# An antibody Fv against transmembrane protein 256

We started with an antibody Fv that sat across two loops of transmembrane protein 256, from jawed vertebrates, and touched the helices beside them.

Target sequence: MAAVVFRRVAGLSGALAVGLGAYGAHGFRRSDRDEYLKELFETANKYHFLHSLALLGVPHCRKPLLAGSLLTSGMVMFCGALYYQAVTGDPVFTRAAPFGGTMLIVGWAAMAL

Starting design: VH: QVQLVQSGAEVKKPGSSVKVSCKASGGSLLFEQISWVRQAPGQGLEWMGWILPRVSKTNYAQKFQGRVIITADESSNTAYMELNSLKSEDTAVYYCAKNYVYTYSKRTGATGFYIDIWGQGTMVTVSS VL: DIVLTQTPLSLPVSLGDQASISCRSSQSLVDSDGSEGYHWYLQKPGQSPKLLIYKVSNRASGVPDRFSGSGSGTDFTLKISRVEAEDLGVYFCSQDIDYYTLTFGAGTKLELK

Modelled complex:
Amino acid sequence: MAAVVFRRVAGLSGALAVGLGAYGAHGFRRSDRDEYLKELFETANKYHFLHSLALLGVPHCRKPLLAGSLLTSGMVMFCGALYYQAVTGDPVFTRAAPFGGTMLIVGWAAMAL
Amino acid sequence: QVQLVQSGAEVKKPGSSVKVSCKASGGSLLFEQISWVRQAPGQGLEWMGWILPRVSKTNYAQKFQGRVIITADESSNTAYMELNSLKSEDTAVYYCAKNYVYTYSKRTGATGFYIDIWGQGTMVTVSS
Amino acid sequence: DIVLTQTPLSLPVSLGDQASISCRSSQSLVDSDGSEGYHWYLQKPGQSPKLLIYKVSNRASGVPDRFSGSGSGTDFTLKISRVEAEDLGVYFCSQDIDYYTLTFGAGTKLELK
């Protein structure tokens, strides 16, 4: 059950990352914003891709529910906060990014157990 | 380079509404943040609000909240500002303008904006 | 409520004079890292306002080097080293309070004696 869930989440998340990468390259990059905001979008997209791929590996680890949940939640918090700030300029979720990043670190560690 | 061209002057009666258009050329409004600013005759500038068309996000100055509606139409590359319940005090030149969004604190992510491109202005006269 | 107080409201000058316009804010920006949210616009007679100085001291494209901006905290100054006829008009300072809002000073009319 957990293996199927995280495989489906990885697939959907990866597809979304491709779509957002296309938006970033062909639309957002040309917008009239400072380079820091453009860099935030690119960082969010990179982490989004990497952790979508990590979720494909989750069904193979000893504790897939723990690792998958931490990686998914961390990815949503980290990438979501950065994407939101990059697109809108509104930093309301910026403080959530460190917590998301910590969850990703712990999730990767959980894959090693 | 984006250029902003606004609709022509209007004369309105008190209690009515006005809708001013702002057409962009040389770039897409979709990825920009567009402000509306007004200036009563002989007076200073008043920021009314902005729109971020891609996500349909708006923010209005408290003075105009409930009376102003800012919209954008991607297919025509045009932003609109509608002001309702007009009074004689609303007689002014209305400008659309393109914001430049910047980060002033990387530590906190705090951002601001300034206006780098202005439309030519639209005179709206409210008289009985 | 943030209030920008410009002084003077009217500045009569002779061509070739130095001119100095002050802008004082009731509240400084929080979380600034050396970039201030204070900007200057010039509205020449019969024209739309145009960006003159952004982020305290940066000249907009096409603005001559006789214009300079300075200041910190709540006190900001625009200086013109030698006033020319094309510099006449109304100068507005502005402060972006945060991501959400922008406010303007009342304006300073630069005019011939």
């Amino acid at each position: 059950m957990a293996a199927v869930v995280f495989r489906r989440v990885a697939g959907l998340s990866g597809a979304l990352a491709v779509g957002l990468g296309a938006y970033g390259a062909h639309g957002f990059r040309r917008s009239d914003r400072d380079e820091y905001l453009k860099e935030l979008f690119e960082t969010a997209n990179k982490y989004h891709f990497l952790h979508s791929l990590a979720l494909l590996g989750v069904p193979h680890c000893r504790k897939p529910l723990l690792a998958g949940s931490l990686l998914t939640s961390g990815m949503v918090m980290f990438c979501g906060a950065l994407y939101y700030q990059a697109v809108t300029g509104d930093p309301v979720f910026t403080r959530a990014a460190p917590f998301g990043g910590t969850m990703l670190i712990v999730g990767w560690a959980a894959m090693a157990l | 380079q984006v250029q902003l061209v606004q609709s022509g002057a209007e004369v309105k009666k008190p209690g009515s509404s006005v809708k001013v258009s702002c057409k962009a050329s040389g770039g897409s409004l979709l990825f920009e943040q567009i402000s509306w600013v007004r200036q009563a005759p002989g007076q200073g500038l008043e920021w009314m609000g902005w729109i971020l068309p891609r996500v349909s996000k708006t923010n209005y100055a408290q003075k105009f909240q409930g009376r102003v509606i800012i919209t954008a139409d991607e297919s025509s590359n045009t932003a609109y500002m509608e002001l309702n319940s007009l009074k004689s005090e609303d007689t002014a030149v209305y400008y659309c303008a393109k914001n430049y969004v910047y980060t002033y604190s990387k530590r906190t992510g705090a951002t601001g904006f300034y206006i780098d491109i202005w439309g030519q202005g639209t005179m709206v006269t409210v008289s009985s | 409520d943030i209030v920008l107080t410009q002084t003077p409201l009217s500045l009569p000058v002779s061509l070739g004079d130095q001119a100095s316009i002050s802008c004082r804010s009731s509240q400084s920006l929080v979380d600034s890292d050396g970039s201030e949210g204070y900007h200057w616009y010039l509205q020449k007679p019969g024209q739309s306002p145009k960006l003159l100085i952004y982020k305290v001291s940066n000249r907009a494209s096409g603005v001559p080097d006789r214009f300079s901006g300075s200041g910190s905290g709540t006190d900001f100054t625009l200086k013109i080293s030698r006033v020319e006829a094309e510099d006449l008009g109304v100068y507005f300072c502005s402060q972006d309070i945060d991501y959400y809002t922008l406010t303007f000073g009342a304006g300073t009319k630069l005019e011939l004696k």

Numbering runs sequentially along each chain. Every structure here was a prediction, and every effect on binding was computed from those models rather than measured.

Heavy-chain CDR-H3 lay along the target's charged Asp32, Arg33 and Asp34 and reached its Tyr36. Light-chain Tyr99 and Tyr100, with heavy-chain Leu52 and Lys57, gathered around the target's Thr88 to Asp90, while heavy-chain Phe31 rested on target Tyr23. Two heavy-chain acids, Glu32 and Asp116, sat near the like-charged target Asp32. Each variant was built on the best design so far, the incumbent.

## Around the target's two loops

The first variant, heavy-chain Leu52→Tyr, was predicted to underperform the incumbent. This CDR-H2 leucine had packed against target Thr88. Tyrosine kept that contact and added packing and hydrogen bonds with target Arg33 and Val87. Those gains don't explain the result, though the larger ring may have fitted less comfortably.

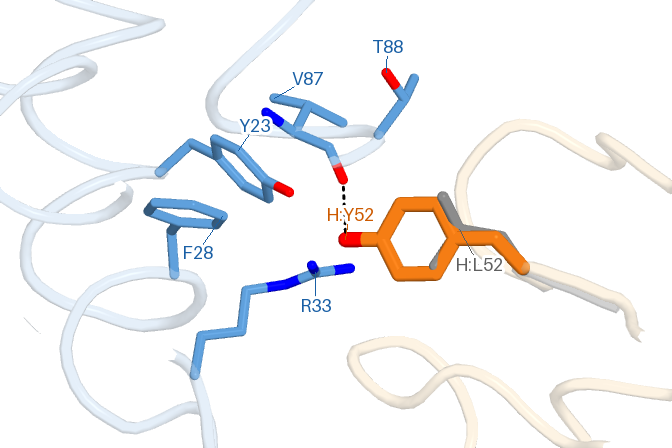
Heavy-chain Leu52→Tyr near target Arg33, Val87 and Thr88, with the old side chain gray, the new one orange and target residues blue. Only one of the repeated predictions is pictured each time, with dashes for its possible hydrogen bonds; the text follows the consensus of the predictions, so the two can differ.

For heavy-chain Arg54→Ile with light-chain Ser35→Asp and Tyr99→Phe, computed binding was about the same. Arg54 had grazed target Tyr23, whereas isoleucine packed on target Val87. Position 35 made no lasting contact either way. Phe99 lost the hydrogen bond to the target's Thr88 backbone but kept the packing and reached Pro91, so the hydroxyl seemed dispensable in this combination.

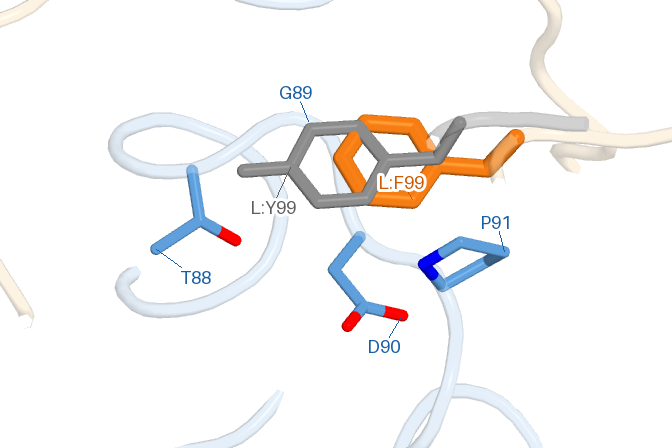
Light-chain Tyr99→Phe beside target Thr88, Gly89, Asp90 and Pro91.

What heavy-chain Tyr100→Phe did, basically, was leave predicted binding as it was. The ring still lay against target Asp32, Arg33 and Asp34, although the hydrogen bond to the Asp34 backbone disappeared. That bond apparently added little.

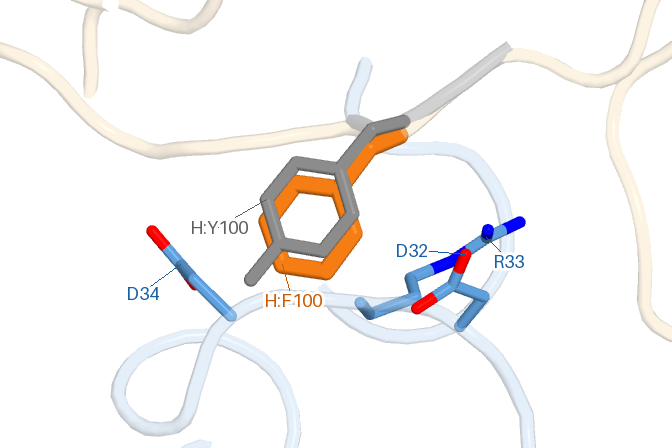
Heavy-chain Tyr100→Phe against target Asp32, Arg33 and Asp34.

Heavy-chain Tyr100→Trp was predicted to roughly match the incumbent. Tryptophan covered the same three target residues without the hydrogen bond, and heavy-chain Lys98 lost its salt bridge to target Asp32. Three aromatics had now performed alike, suggesting that a flat face against this loop mattered more than the particular ring.

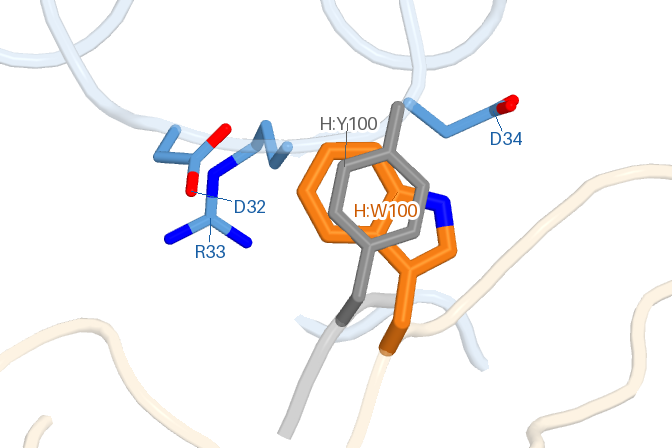
Heavy-chain Tyr100→Trp alongside target Asp32, Arg33 and Asp34.

Heavy-chain Gly109→Pro with light-chain Tyr99→Trp gave far weaker computed binding, and no reliable pose emerged. The glycine's backbone had hydrogen-bonded to target Gln85, and the tyrosine had lain over target Thr88 to Asp90. Proline restricts a backbone and tryptophan needs room, so either could have been responsible.

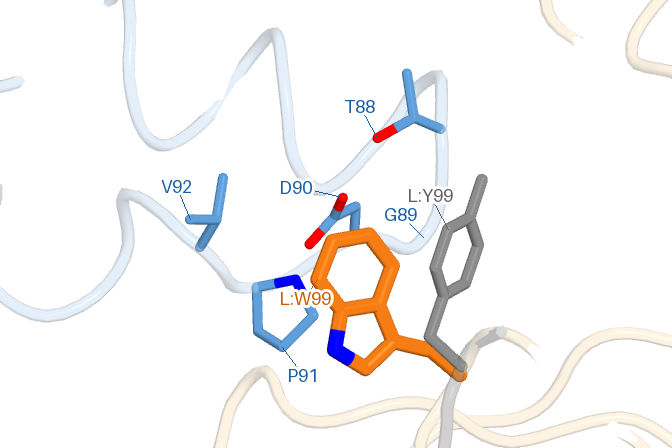
Light-chain Tyr99→Trp, with the variant laid onto the earlier pose, near target Thr88 to Val92.

## CDR-H1 and CDR-H3

What heavy-chain Phe31→Tyr and Val101→Glu did together was reduce predicted binding. Tyr31 kept target Tyr23 and added Gly27 and Ser31. Glu101, replacing a valine that only brushed the target, formed a salt bridge with its Arg33 and a backbone hydrogen bond with its Asp34. Heavy-chain Thr111 gained target Leu37, while heavy-chain Lys106 lost target Tyr36. The contacts offered no clear explanation, though placing an acid near this already acidic loop may have carried a cost.

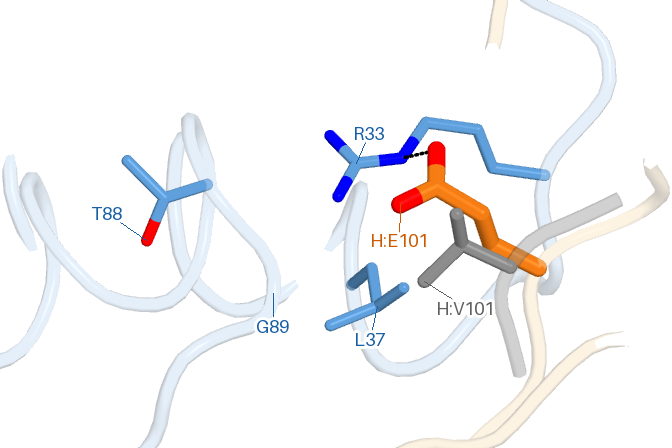
Heavy-chain Val101→Glu among target Arg33, Leu37, Thr88 and Gly89.

Heavy-chain Gln33→Phe was predicted to outperform the incumbent, and so replaced it. Glutamine had hardly reached target Thr88, but phenylalanine packed against it, plausibly covering the threonine's methyl group. Its neighbors shifted too: heavy-chain Phe31 gained target Phe28, and heavy-chain Glu32 gained target Ser31 and a hydrogen bond to the Asp32 backbone. Three hydrogen bonds elsewhere were lost, so better packing apparently outweighed them.

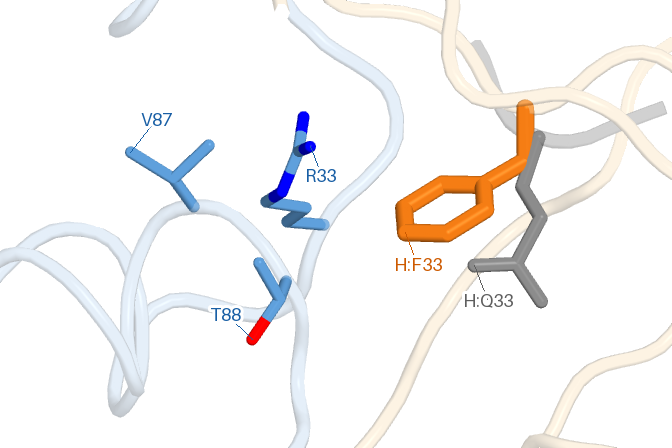
Heavy-chain Gln33→Phe beside target Arg33, Val87 and Thr88.

For heavy-chain Val101→Asp and Thr103→Leu, computed binding was far weaker. In the new incumbent, Val101 made backbone hydrogen bonds with target Asp32 and Asp34, while Thr103 bonded to Asp34 through both backbone and side chain. The variant docked differently, with Asp101 barely engaged and Leu103 against target Tyr36 and Thr94. Adding negative charge and removing a hydroxyl could each have loosened the hold on this acidic loop.

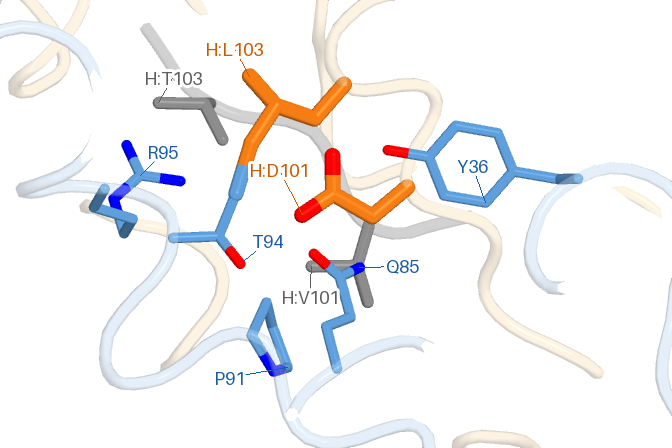
Heavy-chain Val101→Asp and Thr103→Leu, with the old binder laid onto the new pose, near target Tyr36, Gln85, Pro91, Thr94 and Arg95.

What heavy-chain Asn99→Leu and Thr108→Ile did, along with light-chain Tyr99→Trp, was lower predicted binding. Both heavy-chain residues had been marginal contacts. In an altered pose, Leu99 made no steady contact and Ile108 met target Pro98. The tryptophan packed on target Pro91 and Val92, giving up the tyrosine's packing and hydrogen bond at Asp90. Tryptophan here had now appeared in two losing variants, though never alone.

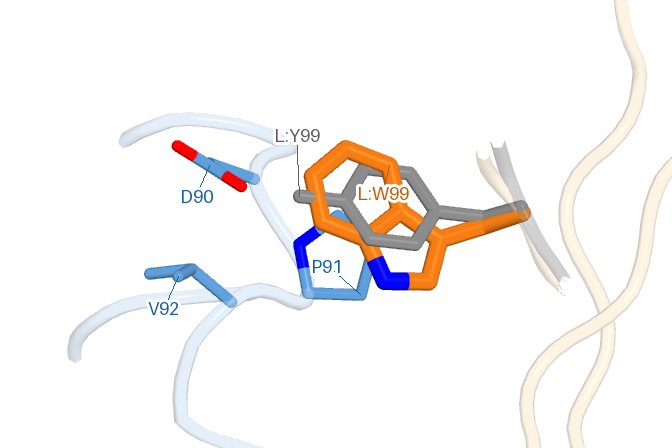
Light-chain Tyr99→Trp, with the old binder laid onto the new pose, near target Asp90, Pro91 and Val92.

Heavy-chain Lys98→Arg with Gly109→Arg was predicted to fall far short of the incumbent. Lys98 had formed a salt bridge with target Asp32, and Gly109 had skimmed target Gln85, Gly89 and Pro91. The variant had no trustworthy pose. Since the first edit preserved charge, losing the small, flexible glycine was the likelier cause, but the two were not separated.

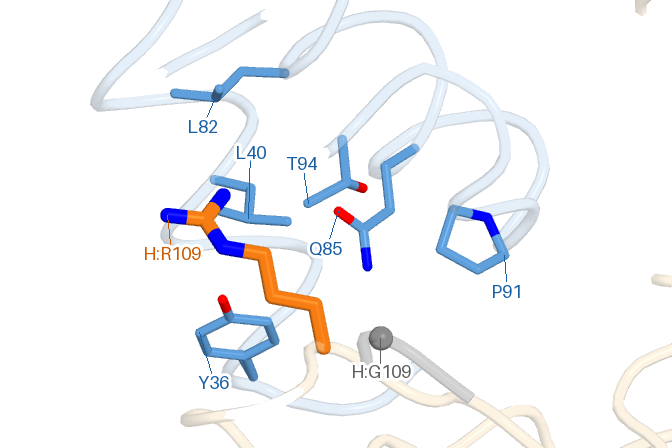
Heavy-chain Gly109→Arg amid target Tyr36, Leu40, Leu82, Gln85, Pro91 and Thr94.

For heavy-chain Phe31→Ile, Lys57→Ser and Gly109→Ser, computed binding was weaker, and the pose changed. Phe31 had packed against target Tyr23, Gly27 and Phe28, whereas isoleucine held no steady contact. Ser57 replaced the salt bridge to target Asp90 with a hydrogen bond, and Ser109 lay on target Phe78 and Leu82. Losing the aromatic packing may have contributed.

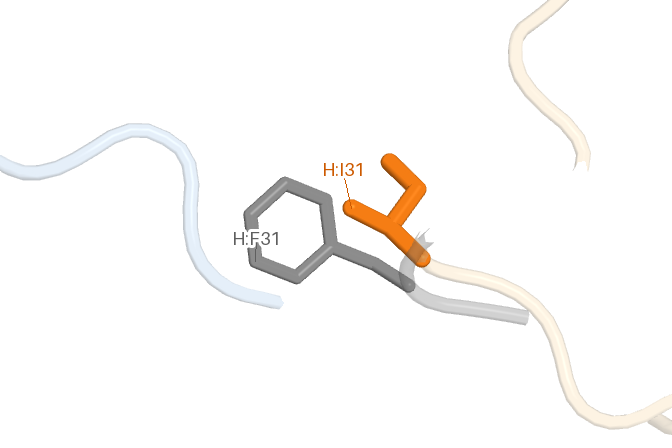
Heavy-chain Phe31→Ile, with the old binder laid onto the new pose and no target residue close enough to draw.

## The target's aspartates and the neighboring helices

What heavy-chain Thr103→Ala and light-chain Tyr100→Asn did was sharply reduce predicted binding, leaving no dependable pose. The threonine had hydrogen-bonded to target Asp34 and the tyrosine to target Asp90. Alanine has no hydroxyl and asparagine has a shorter reach, so the pair may have weakened the hold on both loops at once.

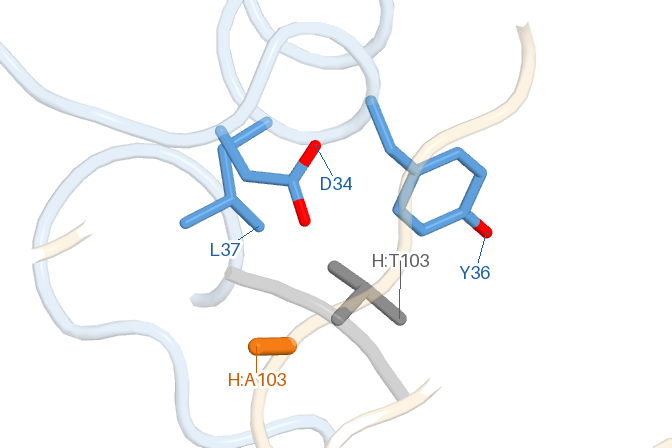
Heavy-chain Thr103→Ala beside target Asp34, Tyr36 and Leu37.

Heavy-chain Lys57→Phe, Phe113→Tyr and Asp116→Arg were together predicted to beat the incumbent, and all three were carried forward. Position 57 traded a hydrogen bond to target Tyr84 and a salt bridge to Asp90 for packing on Tyr84 and Thr88. Arg116 turned a likely repulsion from target Asp32 into a salt bridge. Position 113 stayed out of steady contact, and heavy-chain Val101 gained target Leu37. Both the ring and the charge reversal made chemical sense, but neither could be credited alone.

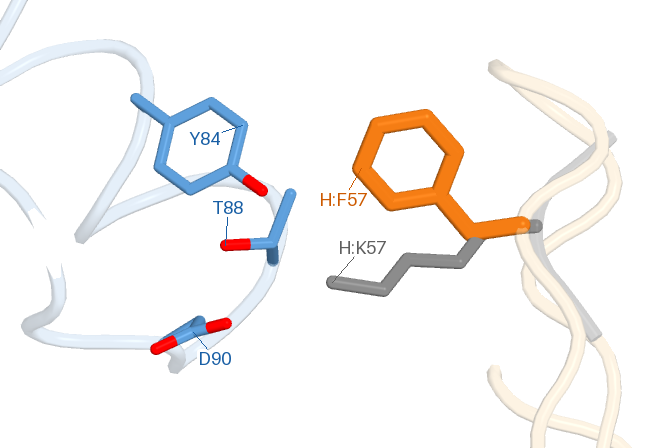
Heavy-chain Lys57→Phe near target Tyr84, Thr88 and Asp90.

For heavy-chain Phe31→Tyr with Glu32→Asn, computed binding was far weaker. In a different pose, Tyr31 left the target's Tyr23, Gly27 and Phe28 for Arg33. Asn32 bonded to target Asp34, abandoning the glutamate's contacts with target Ser31 and the Asp32 backbone. Removing a like charge was thus no guarantee of improvement, perhaps because that glutamate also helped to seat the loop.

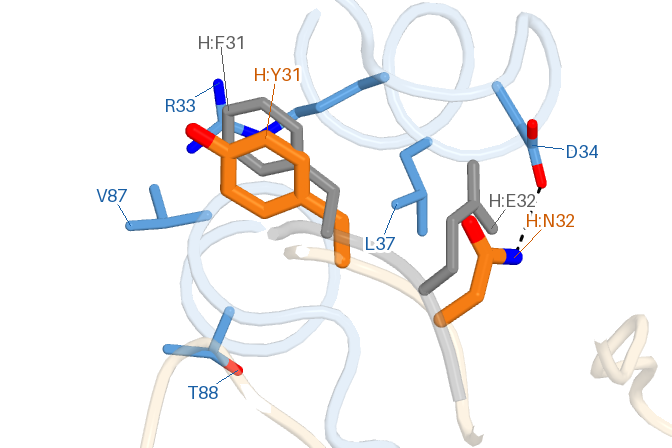
Heavy-chain Phe31→Tyr and Glu32→Asn, with the old binder laid onto the new pose, near target Arg33, Asp34, Leu37, Val87 and Thr88.

What heavy-chain Arg54→Ile and Ala110→Lys did was boost predicted binding, and both joined the incumbent. Position 54 exchanged a glancing contact with target Tyr23 for one with Val87, and Lys110 just reached target Pro91, where alanine had made no steady contact. Such faint contacts don't explain the gain. The same isoleucine had appeared earlier in a neutral variant, so its own contribution remained uncertain.

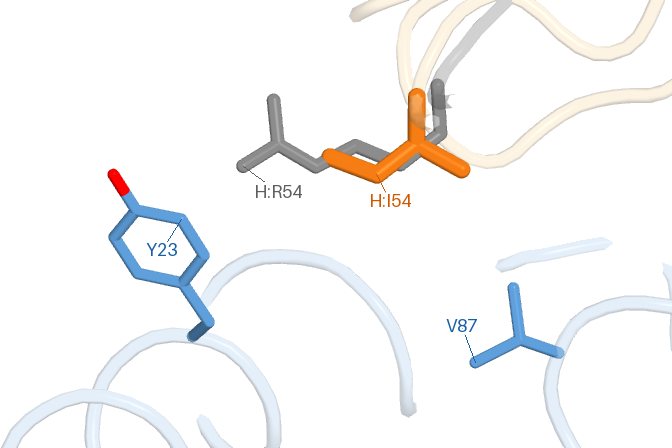
Heavy-chain Arg54→Ile near target Tyr23 and Val87.

Light-chain Ile97→Val was predicted to perform about as well as the incumbent, which stayed in place. Neither side chain made steady contact with the target, so trimming this CDR-L3 residue by one carbon understandably changed little, although heavy-chain Arg116 gained packing on target Asp32.

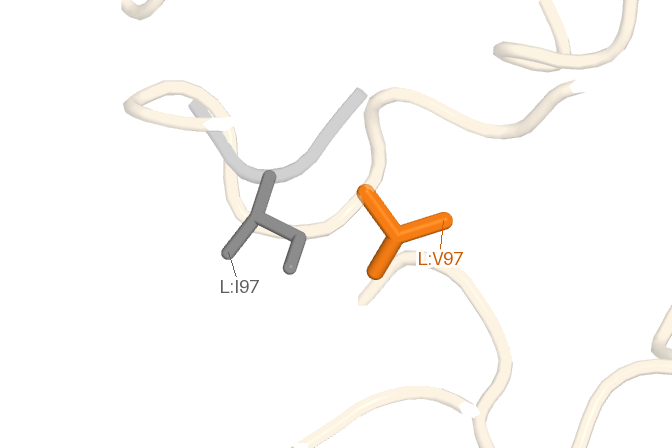
Light-chain Ile97→Val, with no target residue close enough to draw.

## The whole interface

The best design carried six heavy-chain edits: Gln33→Phe, Arg54→Ile, Lys57→Phe, Ala110→Lys, Phe113→Tyr and Asp116→Arg. It was predicted to bind far better than the starting design, with a confidently modelled interface.

Final design: VH: QVQLVQSGAEVKKPGSSVKVSCKASGGSLLFEFISWVRQAPGQGLEWMGWILPIVSFTNYAQKFQGRVIITADESSNTAYMELNSLKSEDTAVYYCAKNYVYTYSKRTGKTGYYIRIWGQGTMVTVSS VL: DIVLTQTPLSLPVSLGDQASISCRSSQSLVDSDGSEGYHWYLQKPGQSPKLLIYKVSNRASGVPDRFSGSGSGTDFTLKISRVEAEDLGVYFCSQDIDYYTLTFGAGTKLELK

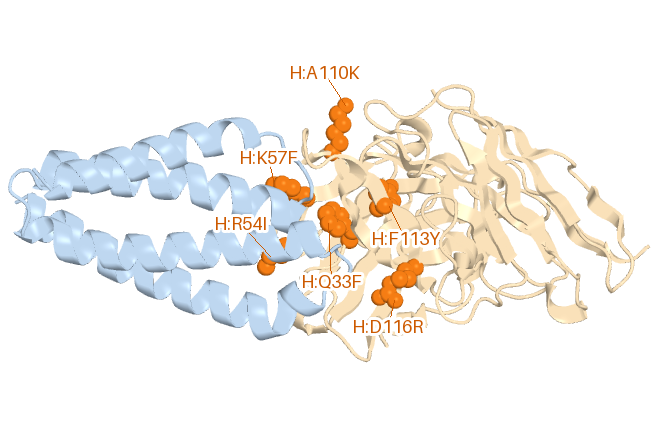
The whole final complex, with the target pale blue, the binder pale orange and side chains that differ from the start as orange spheres.

So what did this target want? The predictions favored nonpolar packing around its Tyr84, Val87 and Thr88, supplied by phenylalanines at heavy-chain 33 and 57 and leucine at 52. Only Phe33 was shown to help on its own. They also favored keeping heavy-chain Phe31 against target Tyr23, Gly27 and Phe28.

Along the target's Asp32 to Asp34, the favored arrangement had positive charges at heavy-chain 98 and 116, an aromatic ring at 100, valine at 101 and threonine's hydroxyl at 103. Light-chain Tyr99 and Tyr100 supplied hydrogen bonds to target Asp90.

The predictions argued against tyrosine at heavy-chain 52. Less firmly, since these edits always came with others, they disfavored acids at heavy-chain 101, tryptophan at light-chain 99, and replacing heavy-chain Phe31, Thr103 or Gly109. Above all, they favored improving packing and charge pairing while preserving the existing hold on both loops.